The site on the TonB C-terminal domain-containing protein from Mucilaginibacter posed a mixed chemical problem. Aromatic and aliphatic side chains lay close to charged ones across helices, strands and loops, so a binder had to cover greasy surface without stranding the charges beside it. Nothing was assayed: all structures and all effects on binding were predicted by a model.

Target sequence: MKKLLFIAICLFFFNKVEAQITDTAKVDTQKFVRVEQPPQVIGGESKLFFYLKKNLKYPKSAKENNIQGTVRVTFVVERDGRLSDIKVKKSLSEDTDAEAIRLMSDPKAPKWIPGMEGGKPVRVQYSIPVYFRLDN

Starting sequence of the 82-residue minibinder: DELLEALDELIEDLEDEGVEVDAEEDDDDEYIYLAILKYKGRTYYAMIELNKDTGTATLDILAREGDLPPEYNEDGSPYYVQ

Structure prediction before any mutation:
């Protein structure tokens, strides 16, 4: 009985995450020239998502109004791996957008390996999802 | 000790359902575990929080591997020098 309830809760969480991921995942990837090596998060993409979860401060107004969804943040990964030109590509709300920008601008944010072309680091425009979910 | 038992029980229950779990304690918070889950051919990043007040472990699935653009920017634009 207790184990069956646990199973149902876990499946619910997997389905909730899958639904949110599917809603934001459409990309038309045709007709673009790729760099030889894209930028990468140092320590893997898991480091980015752990950082976001640990440091995201849900805005009070967004929490009170049950605002949930995804903010897409775009930025340039510089030749030295720093992030610049950090801005919102897909908005959710004014307060959640501001929090997403703060997260990516924070010095504690994960560092990046720059994109490579012809054996040299190059500047690459990149984007990531920042998820806003209420667990309760 | 009760919290570690709750953590072990959560992991065992996940494994019984076919979830492969690789979890480690967070460097900064002993009540936080950072986990990589594999389930039905997909990899997920998760956080487990130990609640000392209730003696429970709570799972939060954060993202699926590949949520970052695998080969292109999310909007389909090329990687290029600006």
């Amino acid at each position: 009985m207790k184990k069956l309830l646990f199973i149902a809760i876990c499946l619910f969480f997997f389905n909730k995450v899958e639904a949110q991921i599917t809603d934001t995942a459409k990309v038309d990837t045709q007709k673009f020239v790729r760099v030889e090596q894209p930028p990468q998060v140092i320590g893997g993409e898991s480091k980015l998502f752990f950082y976001l979860k640990k440091n995201l401060k849900y805005p009070k107004s967004a929490k009170e109004n049950n605002i949930q969804g995804t903010v897409r943040v775009t930025f340039v990964v510089e030749r030295d791996g720093r992030l610049s030109d950090i801005k919102v590509k897909k908005s959710l709300s004014e307060d959640t957008d501001a929090e997403a920008i703060r997260l990516m601008s924070d010095p504690k944010a994960p560092k990046w390996i720059p994109g490579m072309e012809g054996g040299k680091p190059v500047r690459v425009q990149y984007s990531i999802p920042v998820y806003f979910r209420l667990d309760n | 000790d009760e919290l570690l038992e709750a953590l072990d029980e959560l992991i065992e229950d996940l494994e019984d359902e076919g979830v492969e779990v690789d979890a480690e304690e967070d460097d900064d918070d002993e009540y936080i575990y950072l986990a990589i889950l594999k389930y039905k051919g997909r990899t997920y990043y998760a956080m487990i929080e130990l609640n000392k007040d209730t003696g429970t472990a709570t799972l939060d699935i954060l993202a699926r591997e590949g949520d970052l653009p695998p080969e292109y920017n999310e909007d389909g634009s090329p990687y290029y020098v600006q």

Each round edited the reference, meaning the best design up to that point. Edits always refer to binder residues.

## Round 1: Y79F

Relative to the reference, Y79F did not appreciably alter the predicted association with the target. Y79, in a binder loop, only grazed target V35, V124 and Q125, whereas F79 made a backbone-to-backbone hydrogen bond with Q125. That bond needs no particular side chain, and the lost hydroxyl appeared to matter little. Tyrosine was retained.

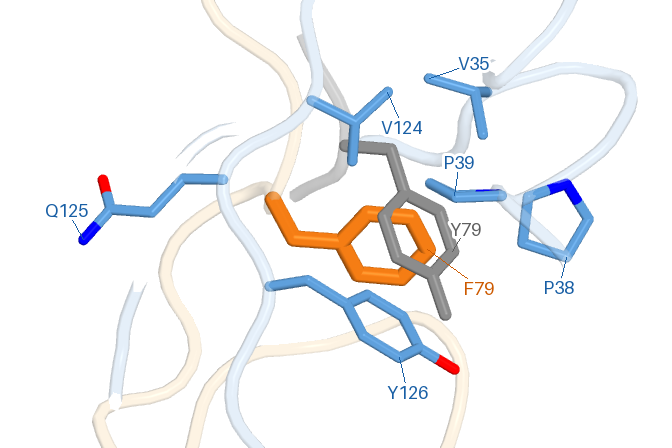
Y79F near target V35, V124 and Q125, with the old side chain in gray, the new one in orange and target residues in blue. Throughout, dashed lines are the polar contacts of just the one model drawn; the text counts only contacts that most of the models share.

## Round 2: D28Q/E65K

Under D28Q/E65K, the computed affinity moved downward. Both edits removed loop carboxylates. D28 had brushed target K54, while Q28 had no lasting contact. E65 had sat near the like-charged target E45, but K65 scarcely reached it, so the charge reversal yielded no salt bridge. The pose also shifted. Neither edit could be blamed individually, and both were dropped.

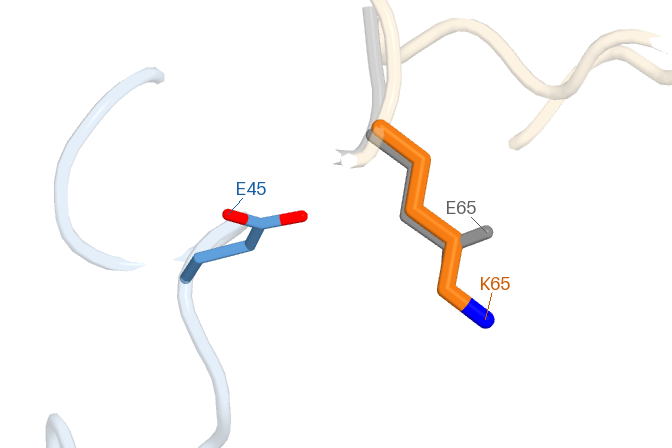
E65K beside target E45.

## Round 3: I61R

Binding with I61R was predicted to worsen sharply. I61, on binder strand 4, had rested against target F13, F14 and V17, with its backbone hydrogen-bonded to target R133. The arginine variant could not be placed reliably on the target. A charged side chain probably suited this nonpolar patch poorly, and isoleucine stayed.

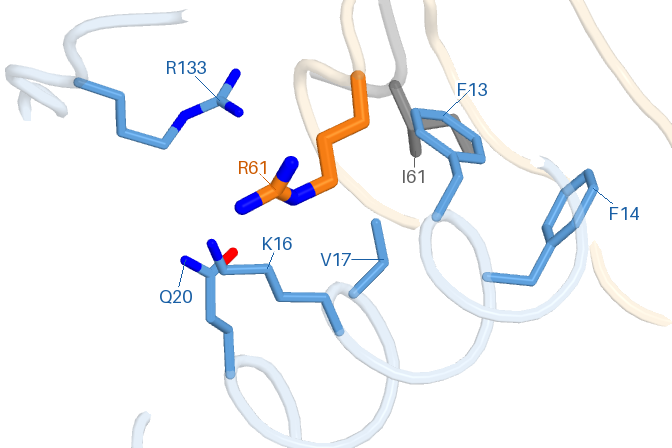
I61R with target F13, F14, V17 and R133.

## Round 4: E71F/E74I

E71F/E74I gave a worse binder in the prediction. Neither loop glutamate had held a persistent target contact, yet replacing both with hydrophobic residues left the binding pose uncertain. The contacts did not explain the decline, and the pair was discarded.

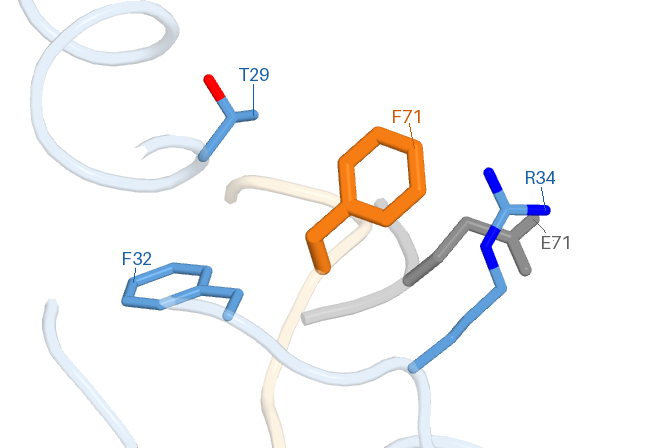
E71F with target T29, F32 and R34.

## Round 5: M47F/D60E

Variant M47F/D60E behaved as an improved binder in the model. On binder strand 3, M47 had touched target K53, and F47 covered both K53 and K54. On strand 4, E60 preserved the salt bridge that D60 had made to K53 and also lay against that side chain, although it remained near the like-charged target D135.

Lysine offers a hydrocarbon stem as well as a charged tip, and the ring and the longer acid plausibly used both. Their separate contributions were unresolved, and the pair entered the reference.

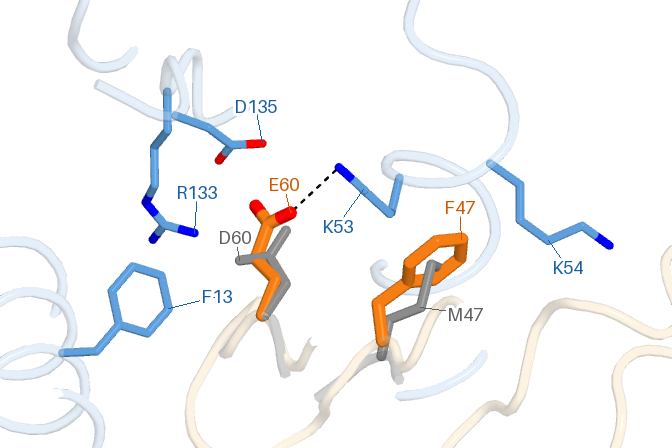
D60E and M47F with target K53, K54, R133 and D135.

## Round 6: E60Q

E60Q was predicted to make the design bind the target worse. The amide reduced the salt bridge with target K53 to a hydrogen bond and lost the packing against it. Glutamine is nearly the same size as glutamate, so the attraction to K53 seemed to outweigh any repulsion from target D135. E60 was kept.

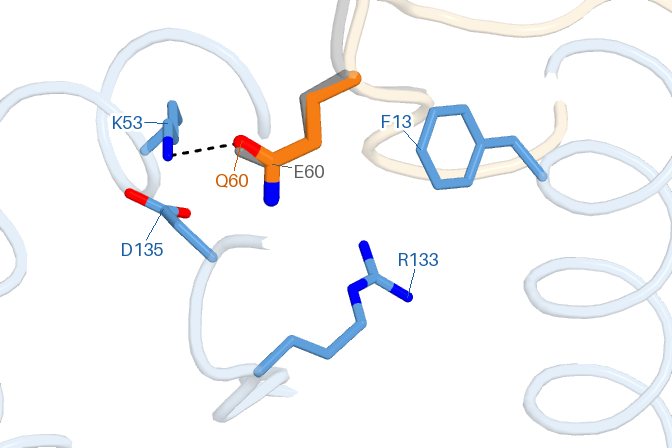
E60Q with target K53, R133 and D135.

## Round 7: P70K

Relative to the reference, P70K strengthened the modelled association. P70 had lain against target Y126, whereas K70 only skimmed target P38. The surrounding binder loop rearranged: the backbone hydrogen bond to Y126 passed from L68 to P69, and E71 lost a salt bridge to target K89 while meeting target F32. With so little contact from the lysine, the gain may have come from releasing proline's backbone constraint. P70K was carried forward.

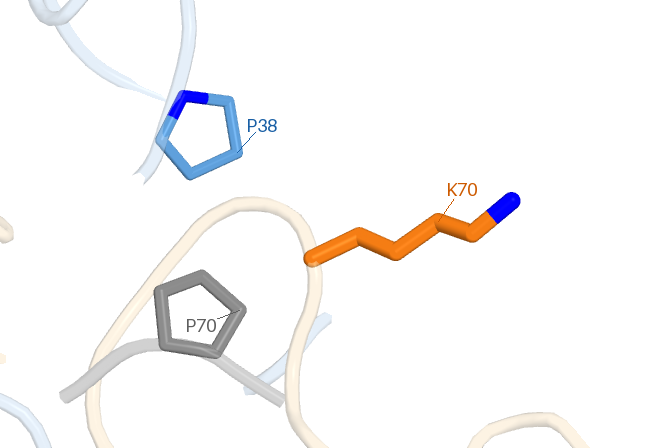
P70K near target P38, with the old binder laid onto the new pose.

## Round 8: L68I/E71L/E74Y

Under L68I/E71L/E74Y, the expected affinity fell steeply. I68 retained the contacts of L68 with target E45, L48, F49 and I128, adding Y126 and a backbone hydrogen bond to E45. L71 touched target F32 as E71 had. Y74, however, gave up the salt bridge from E74 to target R72 and hardly reached target Q125, and binder Y79 lost a backbone hydrogen bond it had by then formed with Q125. These polar losses may have outweighed the added packing, though no edit was isolated. None was adopted.

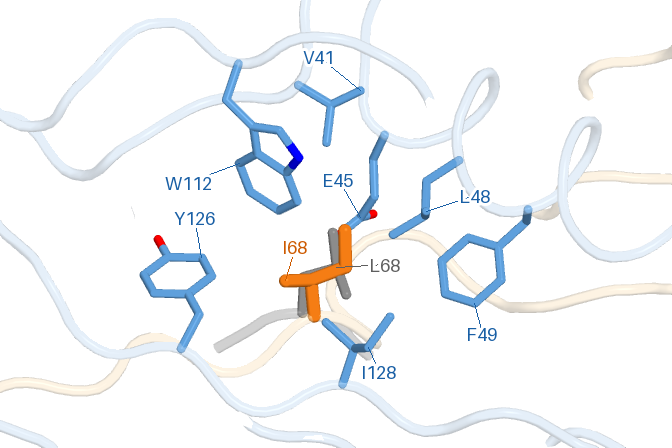
L68I among target E45, L48, F49, Y126 and I128.

## Round 9: D26E

Binding with D26E worsened greatly in the model. Both acids at this loop position lay against target K54 and formed a salt bridge with it. The losses came elsewhere in the binder: the salt bridge from D28 to K54, the contact of E71 with target F32, and the backbone bond from Y79 to target Q125. One extra methylene may have disturbed how the two acids shared K54, though the local contacts alone did not account for so large a drop. D26 remained.

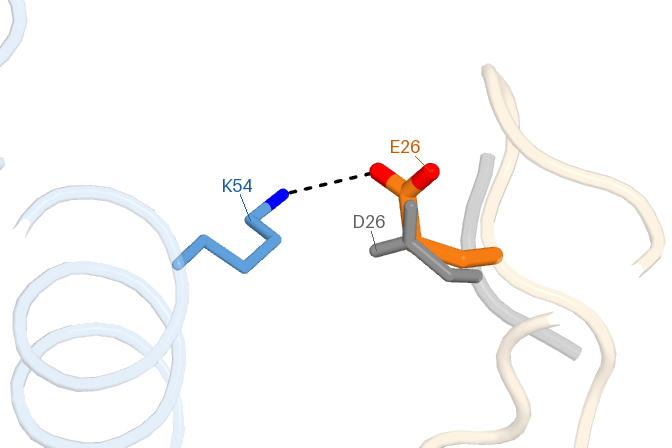
D26E beside target K54.

## Round 10: F47L

F47L gave a much worse binder by prediction. F47 had spanned target K53 and K54, but leucine made only glancing contact with K53, and binder E71 left target F32. Since methionine had also reached only K53, a broad ring appeared better suited to covering both lysine stems than either aliphatic side chain. F47 was retained.

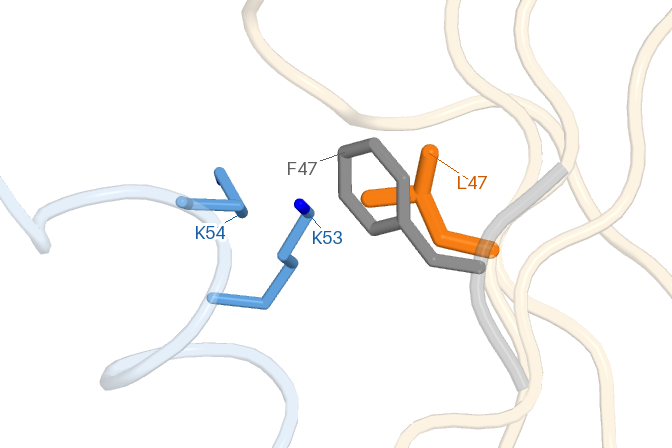
F47L with target K53 and K54.

## Round 11: L10Y/Y39F/E74Q

Variant L10Y/Y39F/E74Q behaved as a compromised binder in the computation. In binder helix 1, Y10 touched target F6 as leucine had. On strand 2, F39 lost the contact Y39 had made with target F14, and in the loop Q74 traded the salt bridge to target R72 for contacts with target V35 and E117.

The pose shifted, bringing binder Y72 against target P39, V124 and Y126, while binder Y45 left target F50 and Y79 lost its backbone bond to target Q125. The cost could not be assigned to one edit, and all three were set aside.

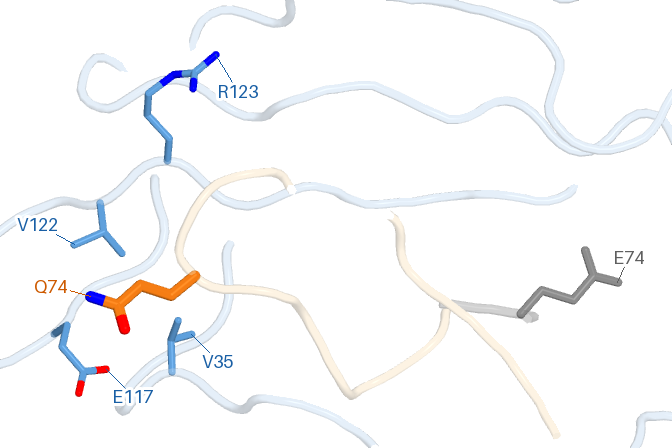
E74Q with target V35 and E117, with the old binder laid onto the new pose.

## Round 12: P69K

P69K was computed to make the design bind the target better. P69 had hydrogen-bonded through its backbone to target Y126, whereas K69 paired backbone to backbone with S127 on the same target strand. Lysine has the backbone NH that proline lacks, which may have eased this pairing enough to offset the nearby positive charge of target R72.

Elsewhere, binder D13, E17 and I36 gained contacts with target I7, L11 and S46, respectively. Binder Y45 left target F50, and L62 and G66 lost backbone hydrogen bonds to the target. P69K joined the reference.

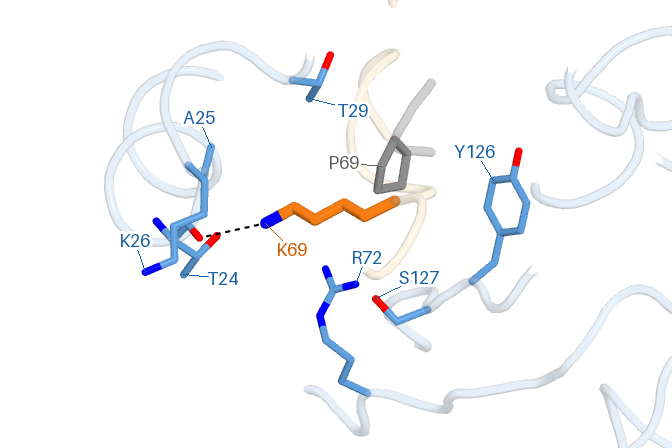
P69K with target R72, Y126 and S127.

## Round 13: E17D

Relative to the reference, E17D weakened the predicted association. E17, in binder helix 1, had leaned against target I7 and L11, but aspartate held no stable contact and the pose moved. Because the charge was unchanged, the shorter reach or aspartate's lower helix propensity was the likelier cause. Glutamate stayed.

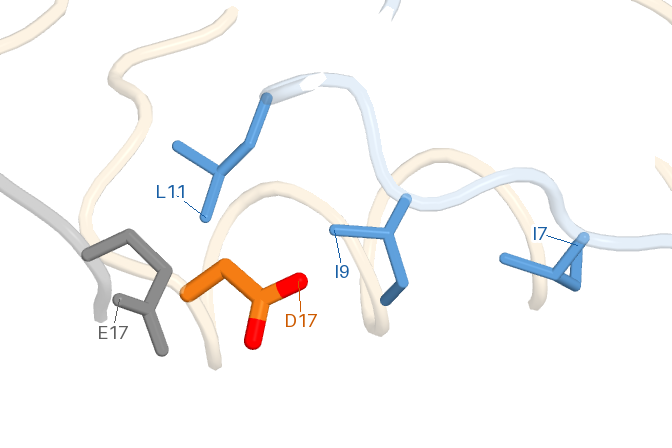
E17D near target I7 and L11.

## Round 14: T58E

Under T58E, the modelled affinity barely moved. T58, on binder strand 4, had touched target F6, and glutamate did not. Binder Y72 also left target F32. Both contacts seemed dispensable, but the edit offered no gain and was not kept.

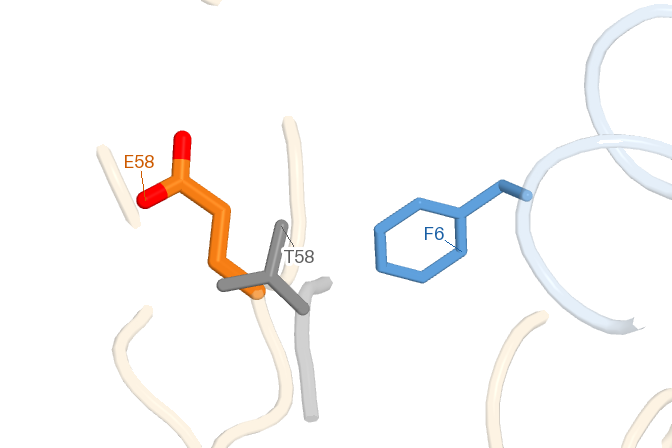
T58E near target F6.

## Round 15: L34N

Binding with L34N was expected to worsen substantially. On binder strand 2, asparagine still met target F50 as leucine had, but it presented a polar amide to an aromatic ring. The pose shifted, and binder D13, I36 and L37 lost target I7, S46 and F14, respectively, while Y80 gained target V124. The hydrophobic leucine probably helped seat this face of the binder, and it was retained.

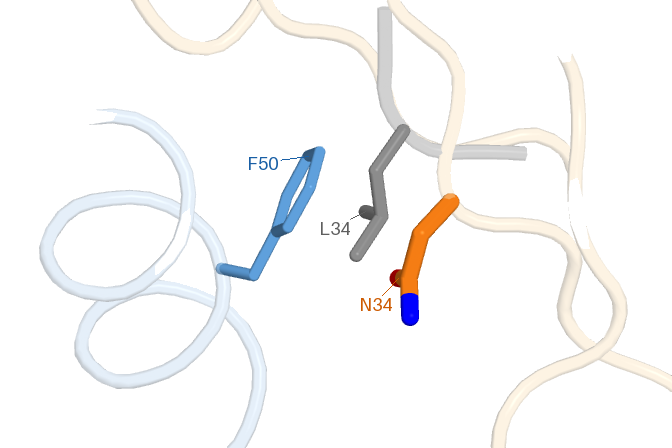
L34N against target F50.

## Round 16: D8N/L34N

D8N/L34N gave a far worse binder in the model. Position 8, in binder helix 1, had no sustained target contact as either residue. N34 again lay against target F50, while binder D13, E17 and Y72 lost their contacts with target I7, L11 and F32. L34N alone had produced a large drop, so it was the probable cause, and D8N did not rescue it. Neither edit was kept.

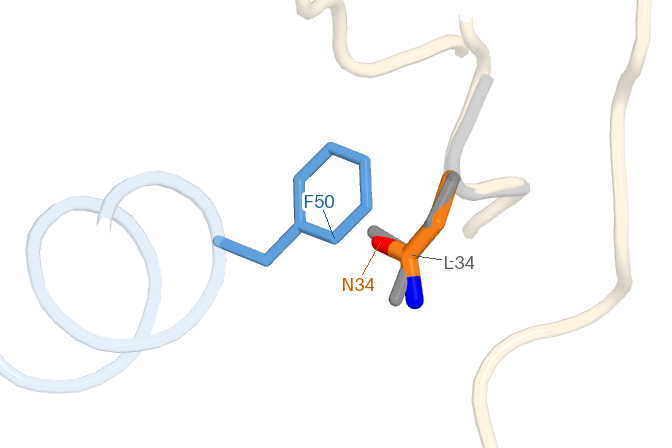
L34N, from the D8N/L34N variant, against target F50.

## Round 17: K40E/E49Y/Y80K

Variant K40E/E49Y/Y80K was predicted to behave as an improved binder. Loop position 40 had no regular target contact before or after. On strand 3, Y49 just reached target K53, which E49 had not engaged, and in the terminal loop K80 gave up the contact of Y80 with target V122.

Other binder residues resettled. F47 gained target F50, Y44 gained target L11, and E17 moved from L11 to target L4, while D13 and L37 lost target I7 and F14. The benefit may therefore have been indirect, and no single edit could be credited. All three were carried forward.

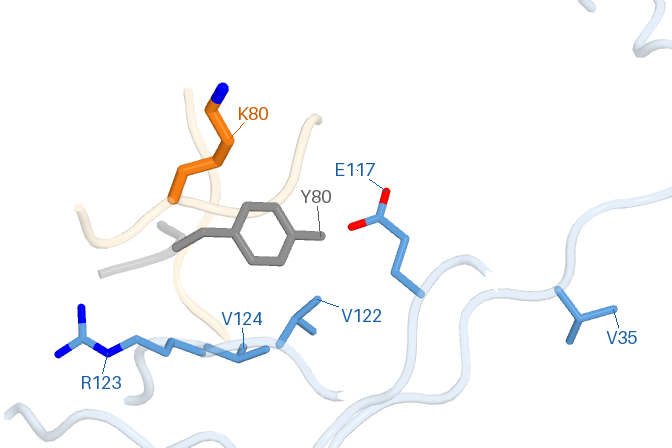
Y80K near target V122, R123 and V124.

## Round 18: E71D

E71D made the design bind the target worse, according to the model. In the reference, loop residue E71 formed a salt bridge with target K89, hydrogen-bonded to S127, paired its backbone with Q125 and lay along Q125, Y126 and S127. D71 engaged only Q125, through packing and hydrogen bonds. The shorter acid apparently could not reach K89 and S127, and E71 was kept.

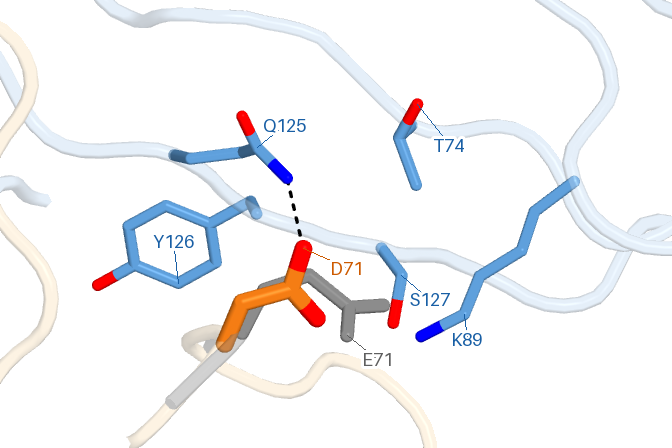
E71D with target K89, Q125, Y126 and S127.

## The final design

The best design overall was the round 17 variant, which carried K40E/M47F/E49Y/D60E/P69K/P70K/Y80K. It was predicted to bind far better than the starting design, with a confidently modelled interface.

Final sequence: DELLEALDELIEDLEDEGVEVDAEEDDDDEYIYLAILKYEGRTYYAFIYLNKDTGTATLEILAREGDLKKEYNEDGSPYKVQ

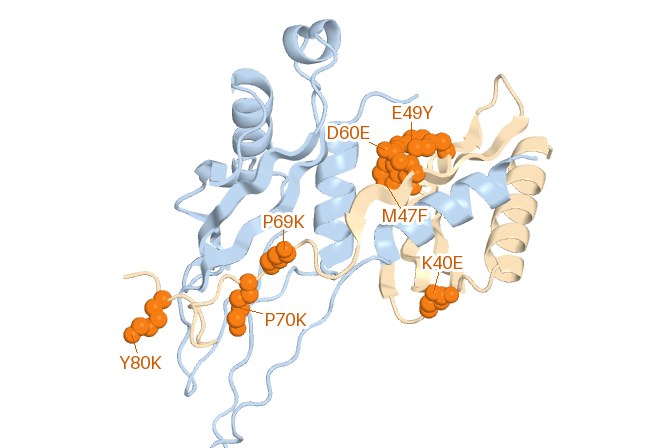
The whole final complex, with the target in pale blue, the binder in pale orange and side chains that differ from the start as orange spheres.

## What the predictions favored

At the target helix bearing F50, K53 and K54, the predictions favored both nonpolar cover and matched charge: a hydrophobic L34 against F50, an aromatic F47 across all three residues, an acid at binder position 60 for K53, and the short D26, accompanied by D28, for K54. Binder Y45, L62, A63 and L68 covered adjoining surface, although none was tested alone. At the target's N-terminal helix, the model preferred a nonpolar I61 against L11 and F14, and the longer glutamate at binder position 17.

Along the target strand from V124 to S127, the predictions favored replacing the prolines at binder positions 69 and 70, where only lysine was tried, and keeping E71, which reached target K89 and S127. They disfavored arginine at binder position 61, asparagine at 34, leucine at 47, a neutral amide at 60, and changes in the length of the acids at 17, 26 and 71. Every variant that replaced E74 was also predicted to bind worse, though always alongside other edits.